# Side-chain substitutions in a minibinder against a Gemmatimonadota carrier domain-containing protein

Target sequence: MTTGGGDGEIQTEIVKAALLRGRMCESVGDVVRTSRNWDIPAGGSLFLLGLFSDIKMLLGVPVSEILEDIDVTDAVRDAILDHEGPGGTILAAVEGYMEADWDRAEGGIGRLGADASTLFDVYVDSIAWAGDRMAYHKDAA

Starting binder, 72 residues: SKKMSKEFKKLFNKAEKLVEKVLDENPNGSFDENLDILLKESDKIKDPEKRGALMILAIIVGIEEYQKRKEQ

In silico complex, binder last:
Amino acid sequence: MTTGGGDGEIQTEIVKAALLRGRMCESVGDVVRTSRNWDIPAGGSLFLLGLFSDIKMLLGVPVSEILEDIDVTDAVRDAILDHEGPGGTILAAVEGYMEADWDRAEGGIGRLGADASTLFDVYVDSIAWAGDRMAYHKDAA
Amino acid sequence: SKKMSKEFKKLFNKAEKLVEKVLDENPNGSFDENLDILLKESDKIKDPEKRGALMILAIIVGIEEYQKRKEQ
């Protein structure tokens, strides 16, 4: 819906998608951490890694160069750059879900000890959360 | 090659200053409260082509700084 108060800005939708992805990664981590408690990055780190998927397109700079200026753990770096470790598996599952690649999403979440209903529940909650963050922009005059 | 590195460094510095301002002015704010303020402040940039990039970069920088301050 593009009639709500301004130009349909591609930049705003990219930011909203990034917030959604970050929130989903964090929320999946919260769910799977309680069931396995293995090497799952902290919630803030999971939110962070979900933000990186689109930033190369927006900035025209490789993510590895951005990471030179941002202090992250090796586990988070490997998750972002190579989808390695539990963080990388979370990111891959979330990306798959957002892209409607159900085999990738189900495979990834399954390796984490959960199932597709987890991704659905997280998605519904994360859509609402991301919308709330961006609704603030549209309410201000 | 790194020919876009200068443009990135300019945006990164702008994001850092914005994050510092927001967090200094809101030392007791929650993550969501600071994020909302950061999104609002970054939306004021005059360069619409860089706005989305600045917003995301400010969030990334803000997360790191927010966590760092909470650990002190």
């Amino acid at each position: 819906m593009t009639t709500g108060g301004g130009d349909g800005e591609i930049q705003t939708e990219i930011v909203k998608a990034a917030l959604l992805r970050g929130r989903m990664c964090e929320s999946v981590g919260d769910v799977v951490r309680t069931s396995r408690n293995w090497d799952i990055p902290a919630g803030g780190s999971l939110f962070l890694l979900g933000l990186f998927s689109d930033i190369k397109m927006l900035l025209g700079v490789p993510v590895s160069e951005i990471l030179e200026d941002i202090d992250v753990t090796d586990a988070v770096r490997d998750a972002i750059l190579d989808h390695e470790g539990p963080g990388g598996t979370i990111l891959a599952a979330v990306e798959g879900y957002m892209e409607a690649d159900w085999d990738r999403a189900e495979g990834g979440i399954g390796r984490l000890g959960a199932d597709a209903s987890t991704l659905f529940d997280v998605y519904v909650d994360s859509i609402a959360w991301a919308g709330d963050r961006m609704a603030y922009h549209k309410d201000a005059a | 090659s790194k020919k876009m590195s200068k443009e990135f460094k300019k945006l990164f510095n702008k994001a850092e200053k914005l994050v510092e301002k927001v967090l200094d002015e809101n030392p007791n704010g929650s993550f969501d409260e600071n994020l909302d303020i950061l999104l609002k402040e970054s939306d004021k940039i005059k360069d619409p082509e860089k706005r989305g990039a600045l917003m995301i970069l400010a969030i990334i920088v803000g997360i790191e700084e927010y966590q760092k301050r909470k650990e002190q």

The target is a carrier domain-containing protein from a Gemmatimonadota bacterium, and the site is mostly helical. Binder helix 3 lies along a hydrophobic surface that includes target V15, L19, F47, L48, L51 and I55. Helix 1 meets target L59, I66, D69 and I70, while helix 2 meets target W129, R133, Y136 and H137.

All structures and binding changes here are computed, not measured. Each variant is built on the best design so far, called the reference, and compared with it.

## 1. D36->S and I63->A

Our model estimates that D36->S with I63->A boosts binding. In helix 2, serine trades the aspartate's salt bridge with target R133 for a hydrogen bond. In helix 3, alanine still touches target F47 and L48, and binder I59 now reaches F47 too. Smaller side chains may let the helices settle better, though neither substitution can be credited alone. Both carry forward.

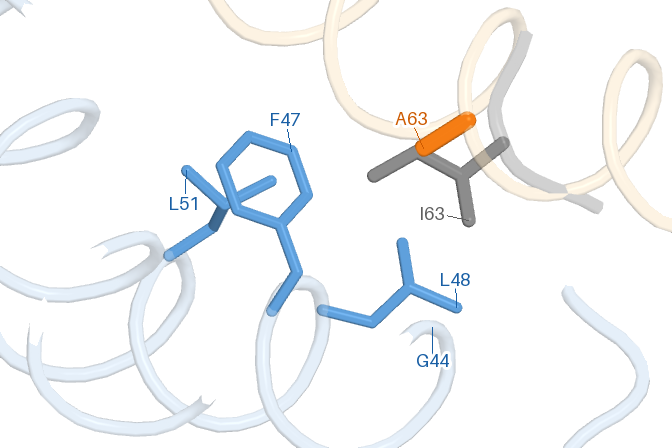
I63->A beside target F47, L48 and L51, with the old side chain gray, the new one orange and target residues blue. In every panel, a dashed line is a polar contact in that particular model; the discussion ignores those that don't recur across predictions.

## 2. E64->V

After E64->V, the predicted affinity is higher. This helix 3 glutamate hydrogen-bonds to the backbone of target D71, whereas valine rests against target L48. Extending the hydrophobic face is apparently worth more than the polar contact, and V64 joins the reference.

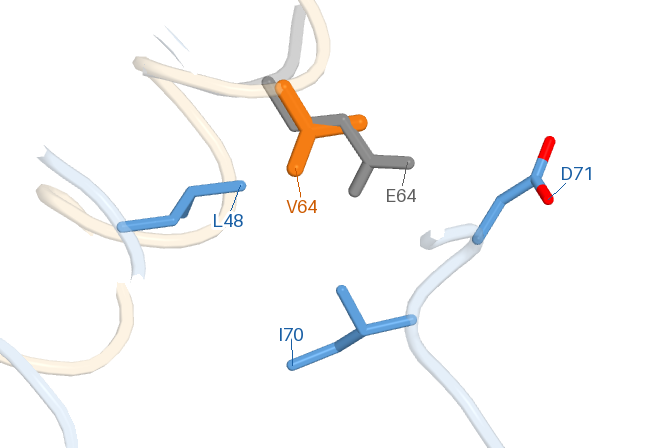
E64->V near target L48, I70 and D71.

## 3. F12->A and D32->A

The modelled outcome of F12->A with D32->A is a large loss of binding. In helix 1, position 12 lets go of target D69 and I70. In helix 2, position 32 still touches target R133 but loses its salt bridge there and its hydrogen bond to target W129. Either truncation could be responsible, and neither is kept.

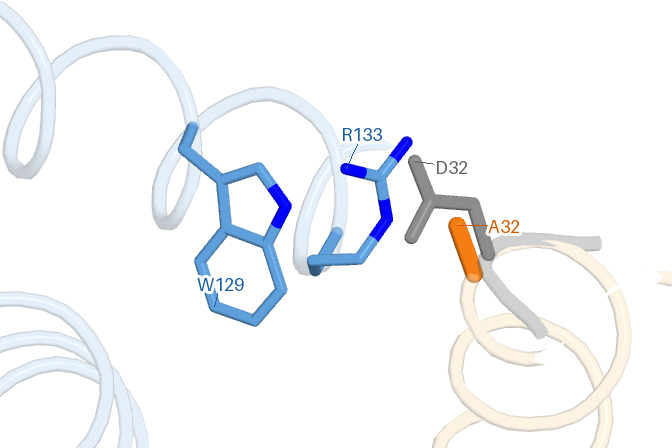
D32->A beside target W129 and R133.

## 4. K40->Q and I60->Y

With K40->Q and I60->Y, the binder is expected to bind far less tightly. Binder K40 leans on target Y136, which glutamine only grazes. Binder I60 sits among target L48, L51, F52 and I70, and tyrosine there loses L51 while reaching V72. A bulky ring with a hydroxyl may suit that nonpolar pocket poorly, but its effect is not isolated. The reference stays.

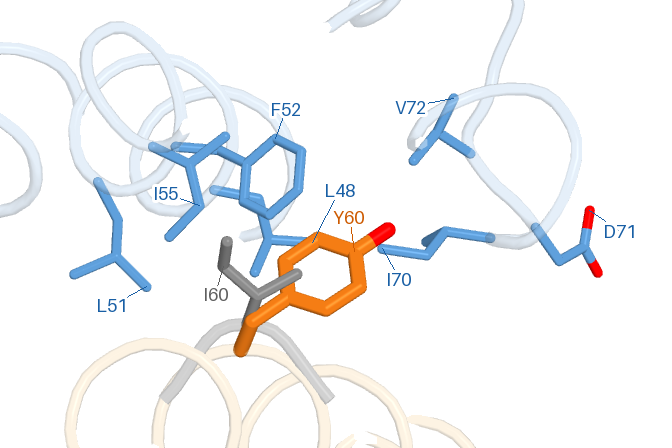
I60->Y among target L48, L51, F52, I70 and V72.

## 5. F12->Q and D32->E

The computed effect of F12->Q with D32->E is strongly negative. Glutamine loses target I70 and only brushes D69. Glutamate stays against target W129 and R133, but forms its salt bridge with target R23 and drops the hydrogen bonds. Keeping the charge does not rescue this pair, perhaps because side-chain length matters too. Both are discarded.

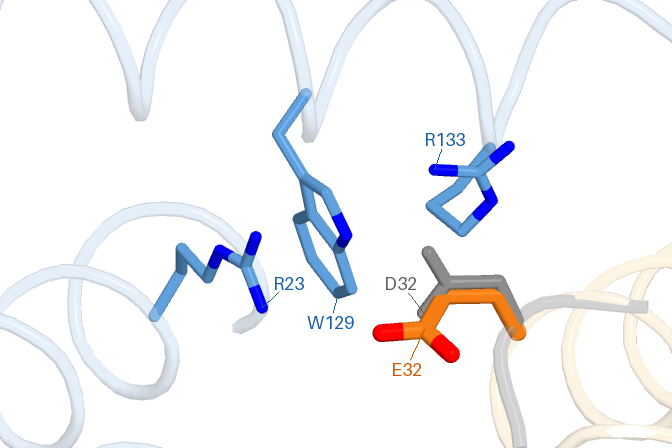
D32->E with target R23, W129 and R133.

## 6. F8->I and F12->T

With F8->I and F12->T, predicted engagement remains about steady. Isoleucine keeps target L59 and swaps I66 for V61, while threonine keeps target I70 but not D69. Helix 1 can evidently manage without either ring, at least in this combination. With no gain, the reference stands.

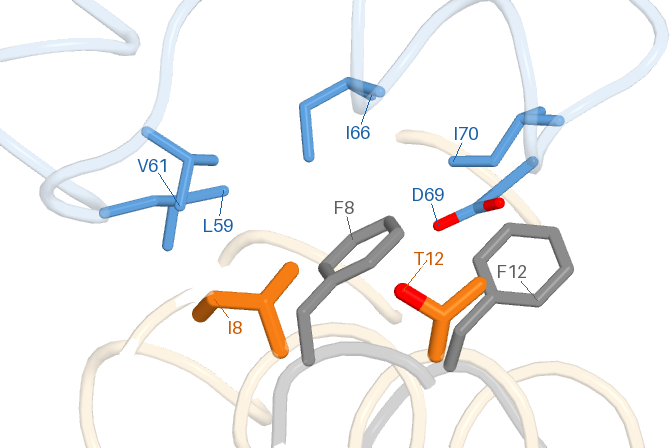
F8->I and F12->T facing target L59, V61, I66, D69 and I70.

## 7. F12->L and L35->Y

Our model estimates that F12->L with L35->Y sharply diminishes binding. Leucine preserves the contacts of position 12. Tyrosine, in helix 2, keeps target W129 but exchanges R133 for F47, and binder D32 loses its salt bridge and backbone hydrogen bond to R133. The larger ring plausibly disturbs that polar network, although the pair cannot prove it. Neither is retained.

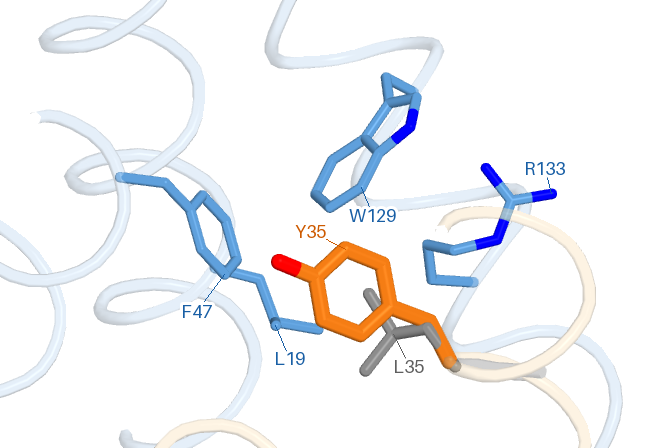
L35->Y amid target L19, F47, W129 and R133.

## 8. A53->K and M55->K

After A53->K and M55->K, the predicted affinity is about the same. These helix 3 positions still touch target L59 and V15, respectively. Lysine's long carbon chain may supply the contact while its charge stays in solvent. The reference is unchanged.

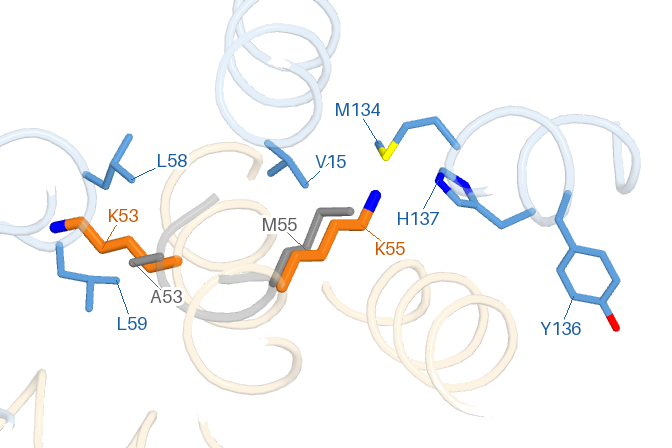
A53->K and M55->K near target V15, L58, L59 and M134.

## 9. I59->A

The modelled outcome of I59->A is essentially no change. Isoleucine contacts target L19, F47 and L51, while alanine barely reaches L51. Losing so much hydrophobic contact would normally cost something, so the contacts do not explain this result. Binder I59 stays.

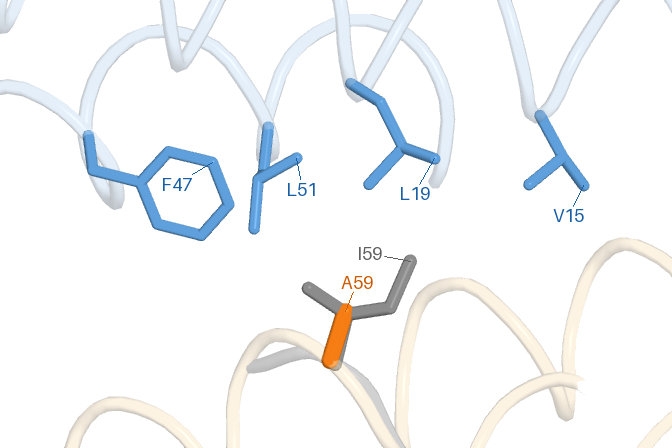
I59->A facing target V15, L19, F47 and L51.

## 10. Q67->I

With Q67->I, the binder is expected to bind about as tightly. Glutamine, late in helix 3, has no persistent target partner. Isoleucine finds target G44, but binder I60 loses target L48, possibly offsetting the gain. It is not adopted.

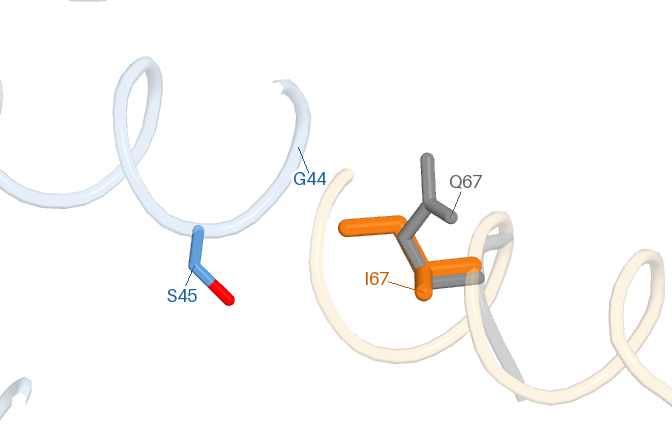
Q67->I beside target G44 and S45.

## 11. L11->Y and L57->F

The computed effect of L11->Y with L57->F is negative. Position 11 loses its faint contact with target L59, while position 57 keeps touching that residue. Binder A53 also separates from it, and binder G52 loses a backbone hydrogen bond to target Q11. Both of those losses occur in neutral variants too, so the cause is unclear. The leucines stay.

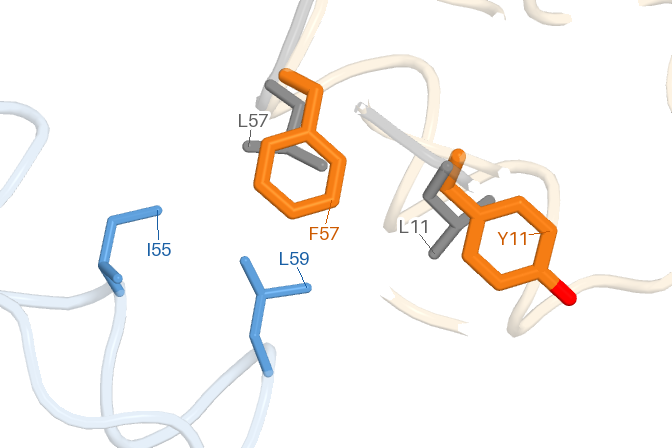
L11->Y and L57->F with target I55 and L59.

## 12. D43->G

The D43->G variant's engagement likely remains steady, according to the model. This helix 2 aspartate hydrogen-bonds to target Y136 and H137, whereas glycine only skims H137. Those bonds may offer little over bonds to water. The reference keeps D43.

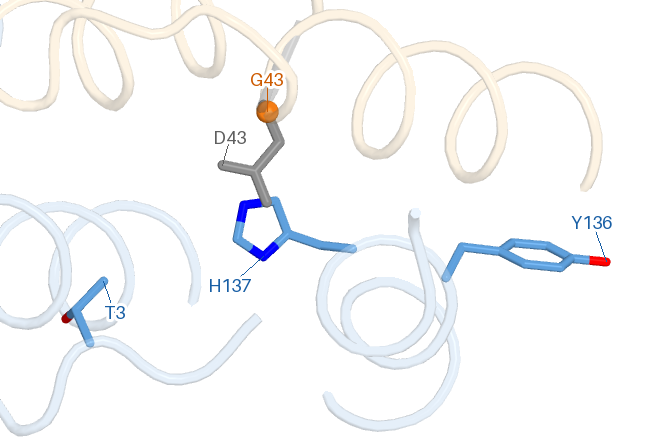
D43->G near target T3, Y136 and H137.

## 13. M55->A

Our model estimates that M55->A leaves binding about unchanged. Alanine still touches target V15, as methionine and lysine do, which suggests that length matters little here. The substitution is not carried forward.

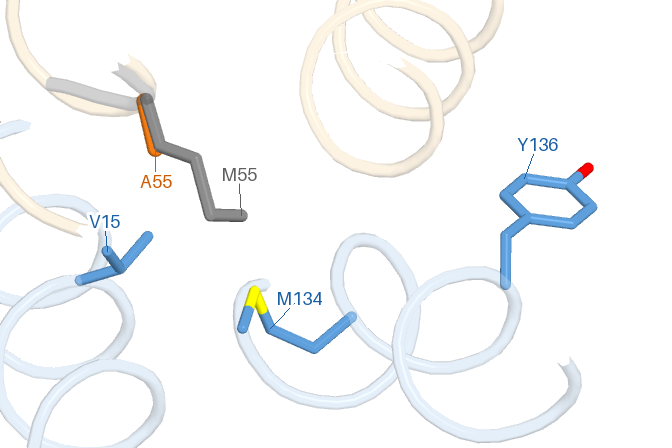
M55->A with target V15, M134 and Y136.

## 14. L35->F and V64->N

After L35->F and V64->N, the predicted affinity is much lower. Asparagine keeps target L48 and adds I70 and a hydrogen bond to the D71 backbone. Phenylalanine leaves target W129 and R133 for F47, and binder D32 loses its hydrogen bonds to W129 and R133. As in variant 7, a ring at 35 accompanies disruption at 32, though polarity at 64 could also contribute. Both are dropped.

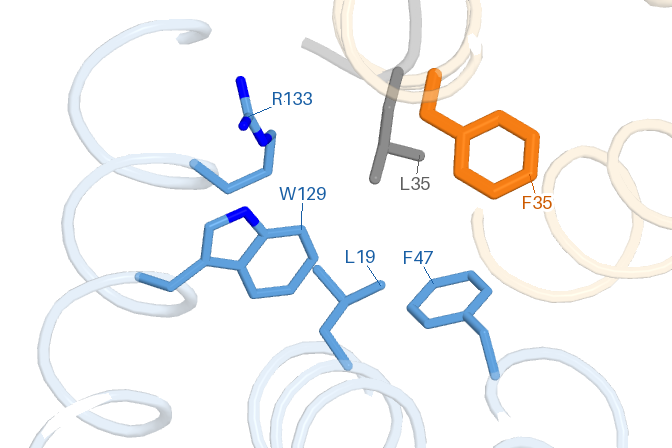
L35->F amid target L19, F47, W129 and R133.

## 15. K9->R and A53->K

The modelled outcome of K9->R with A53->K is no real change. Arginine loses the salt bridge that binder K9 makes with target D69, and position 53 again keeps target L59. That salt bridge therefore looks dispensable in this combination. The reference holds.

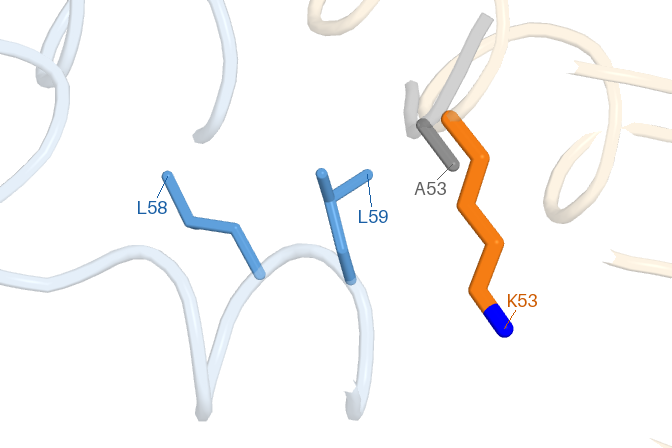
A53->K beside target L58 and L59.

## 16. L39->V

With L39->V, the binder is expected to bind roughly as tightly. The shorter helix 2 side chain gives up target R133 but retains M134 and Y136, which seems to be enough. Leucine remains in the reference.

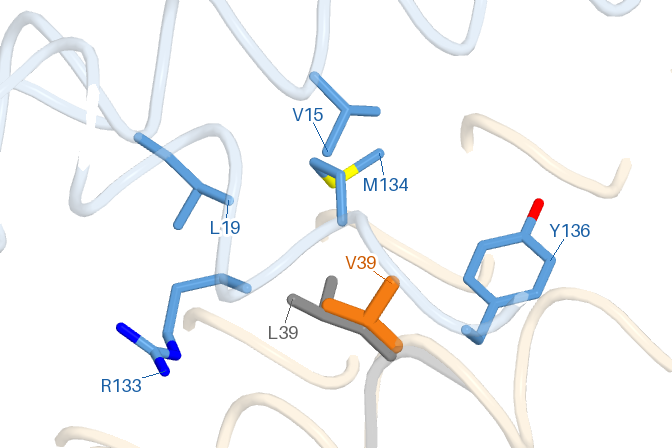
L39->V near target R133, M134 and Y136.

## 17. D32->G

The computed effect of D32->G is negative. Glycine keeps the backbone hydrogen bond to target R133, but loses the salt bridge, the hydrogen bond to target W129 and the packing against both. This isolates a contribution from binder D32, probably through those contacts, though glycine may also loosen the helix. Aspartate stays.

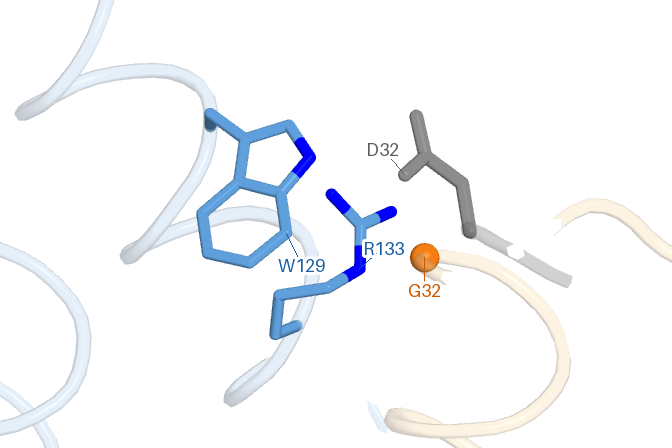
D32->G beside target W129 and R133.

## 18. F8->H

The F8->H variant's engagement is predicted to remain about steady. Like isoleucine earlier, histidine keeps target L59 and exchanges I66 for V61. Binder F12 also loses target I70 at no evident cost, suggesting that this part of helix 1 is adaptable. The reference is retained.

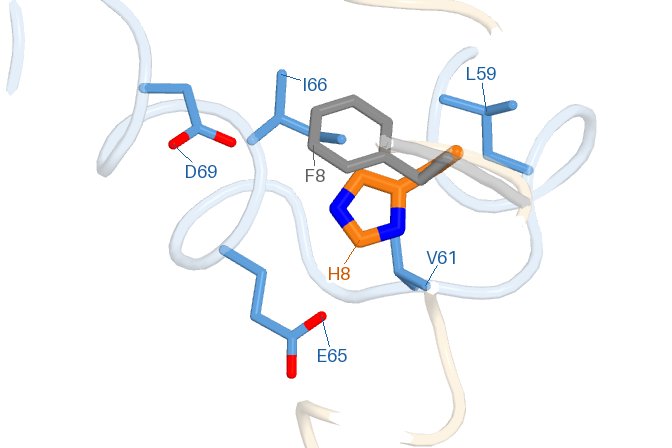
F8->H with target L59, V61, E65, I66 and D69.

## What this target wants from a binder

The best design is variant 2, carrying D36->S, I63->A and E64->V. It is predicted to bind far better than the start, and its interface is modelled with confidence.

Final sequence: SKKMSKEFKKLFNKAEKLVEKVLDENPNGSFDENLSILLKESDKIKDPEKRGALMILAIIVGAVEYQKRKEQ

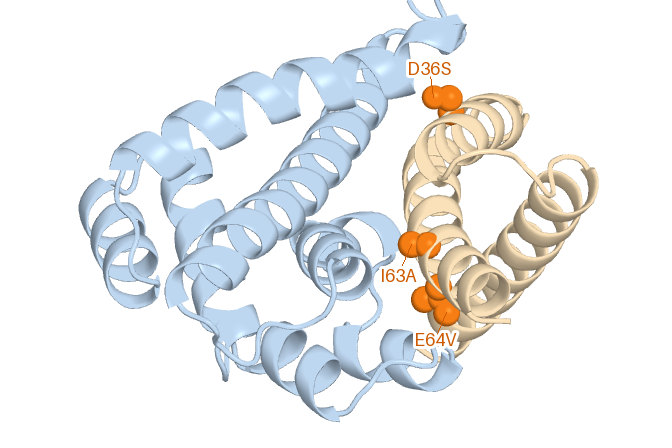
The final complex, with the target pale blue, the binder pale orange and the side chains that differ from the start as orange spheres.

The predictions favor a compact, nonpolar helix 3 face against target F47, L48, L51 and F52. Valine at 64 is the one isolated gain, while alanine at 63 helps as a pair with serine at 36. Isoleucine is the safer choice at 60. On helix 2, they favor aspartate at 32 against target W129 and R133, with leucine beside it at 35.

Binder positions 8, 9, 39, 43, 53, 55, 59 and 67 tolerate the substitutions tried without improving. Position 12 is unresolved: threonine is tolerated alongside F8->I, and every large loss involving it also changes 32 or 35.

The predictions argue against removing the side chain of binder D32. They also suggest caution with new aromatic rings at 35, at 60, or at 11 and 57 together, although that evidence comes entirely from paired substitutions.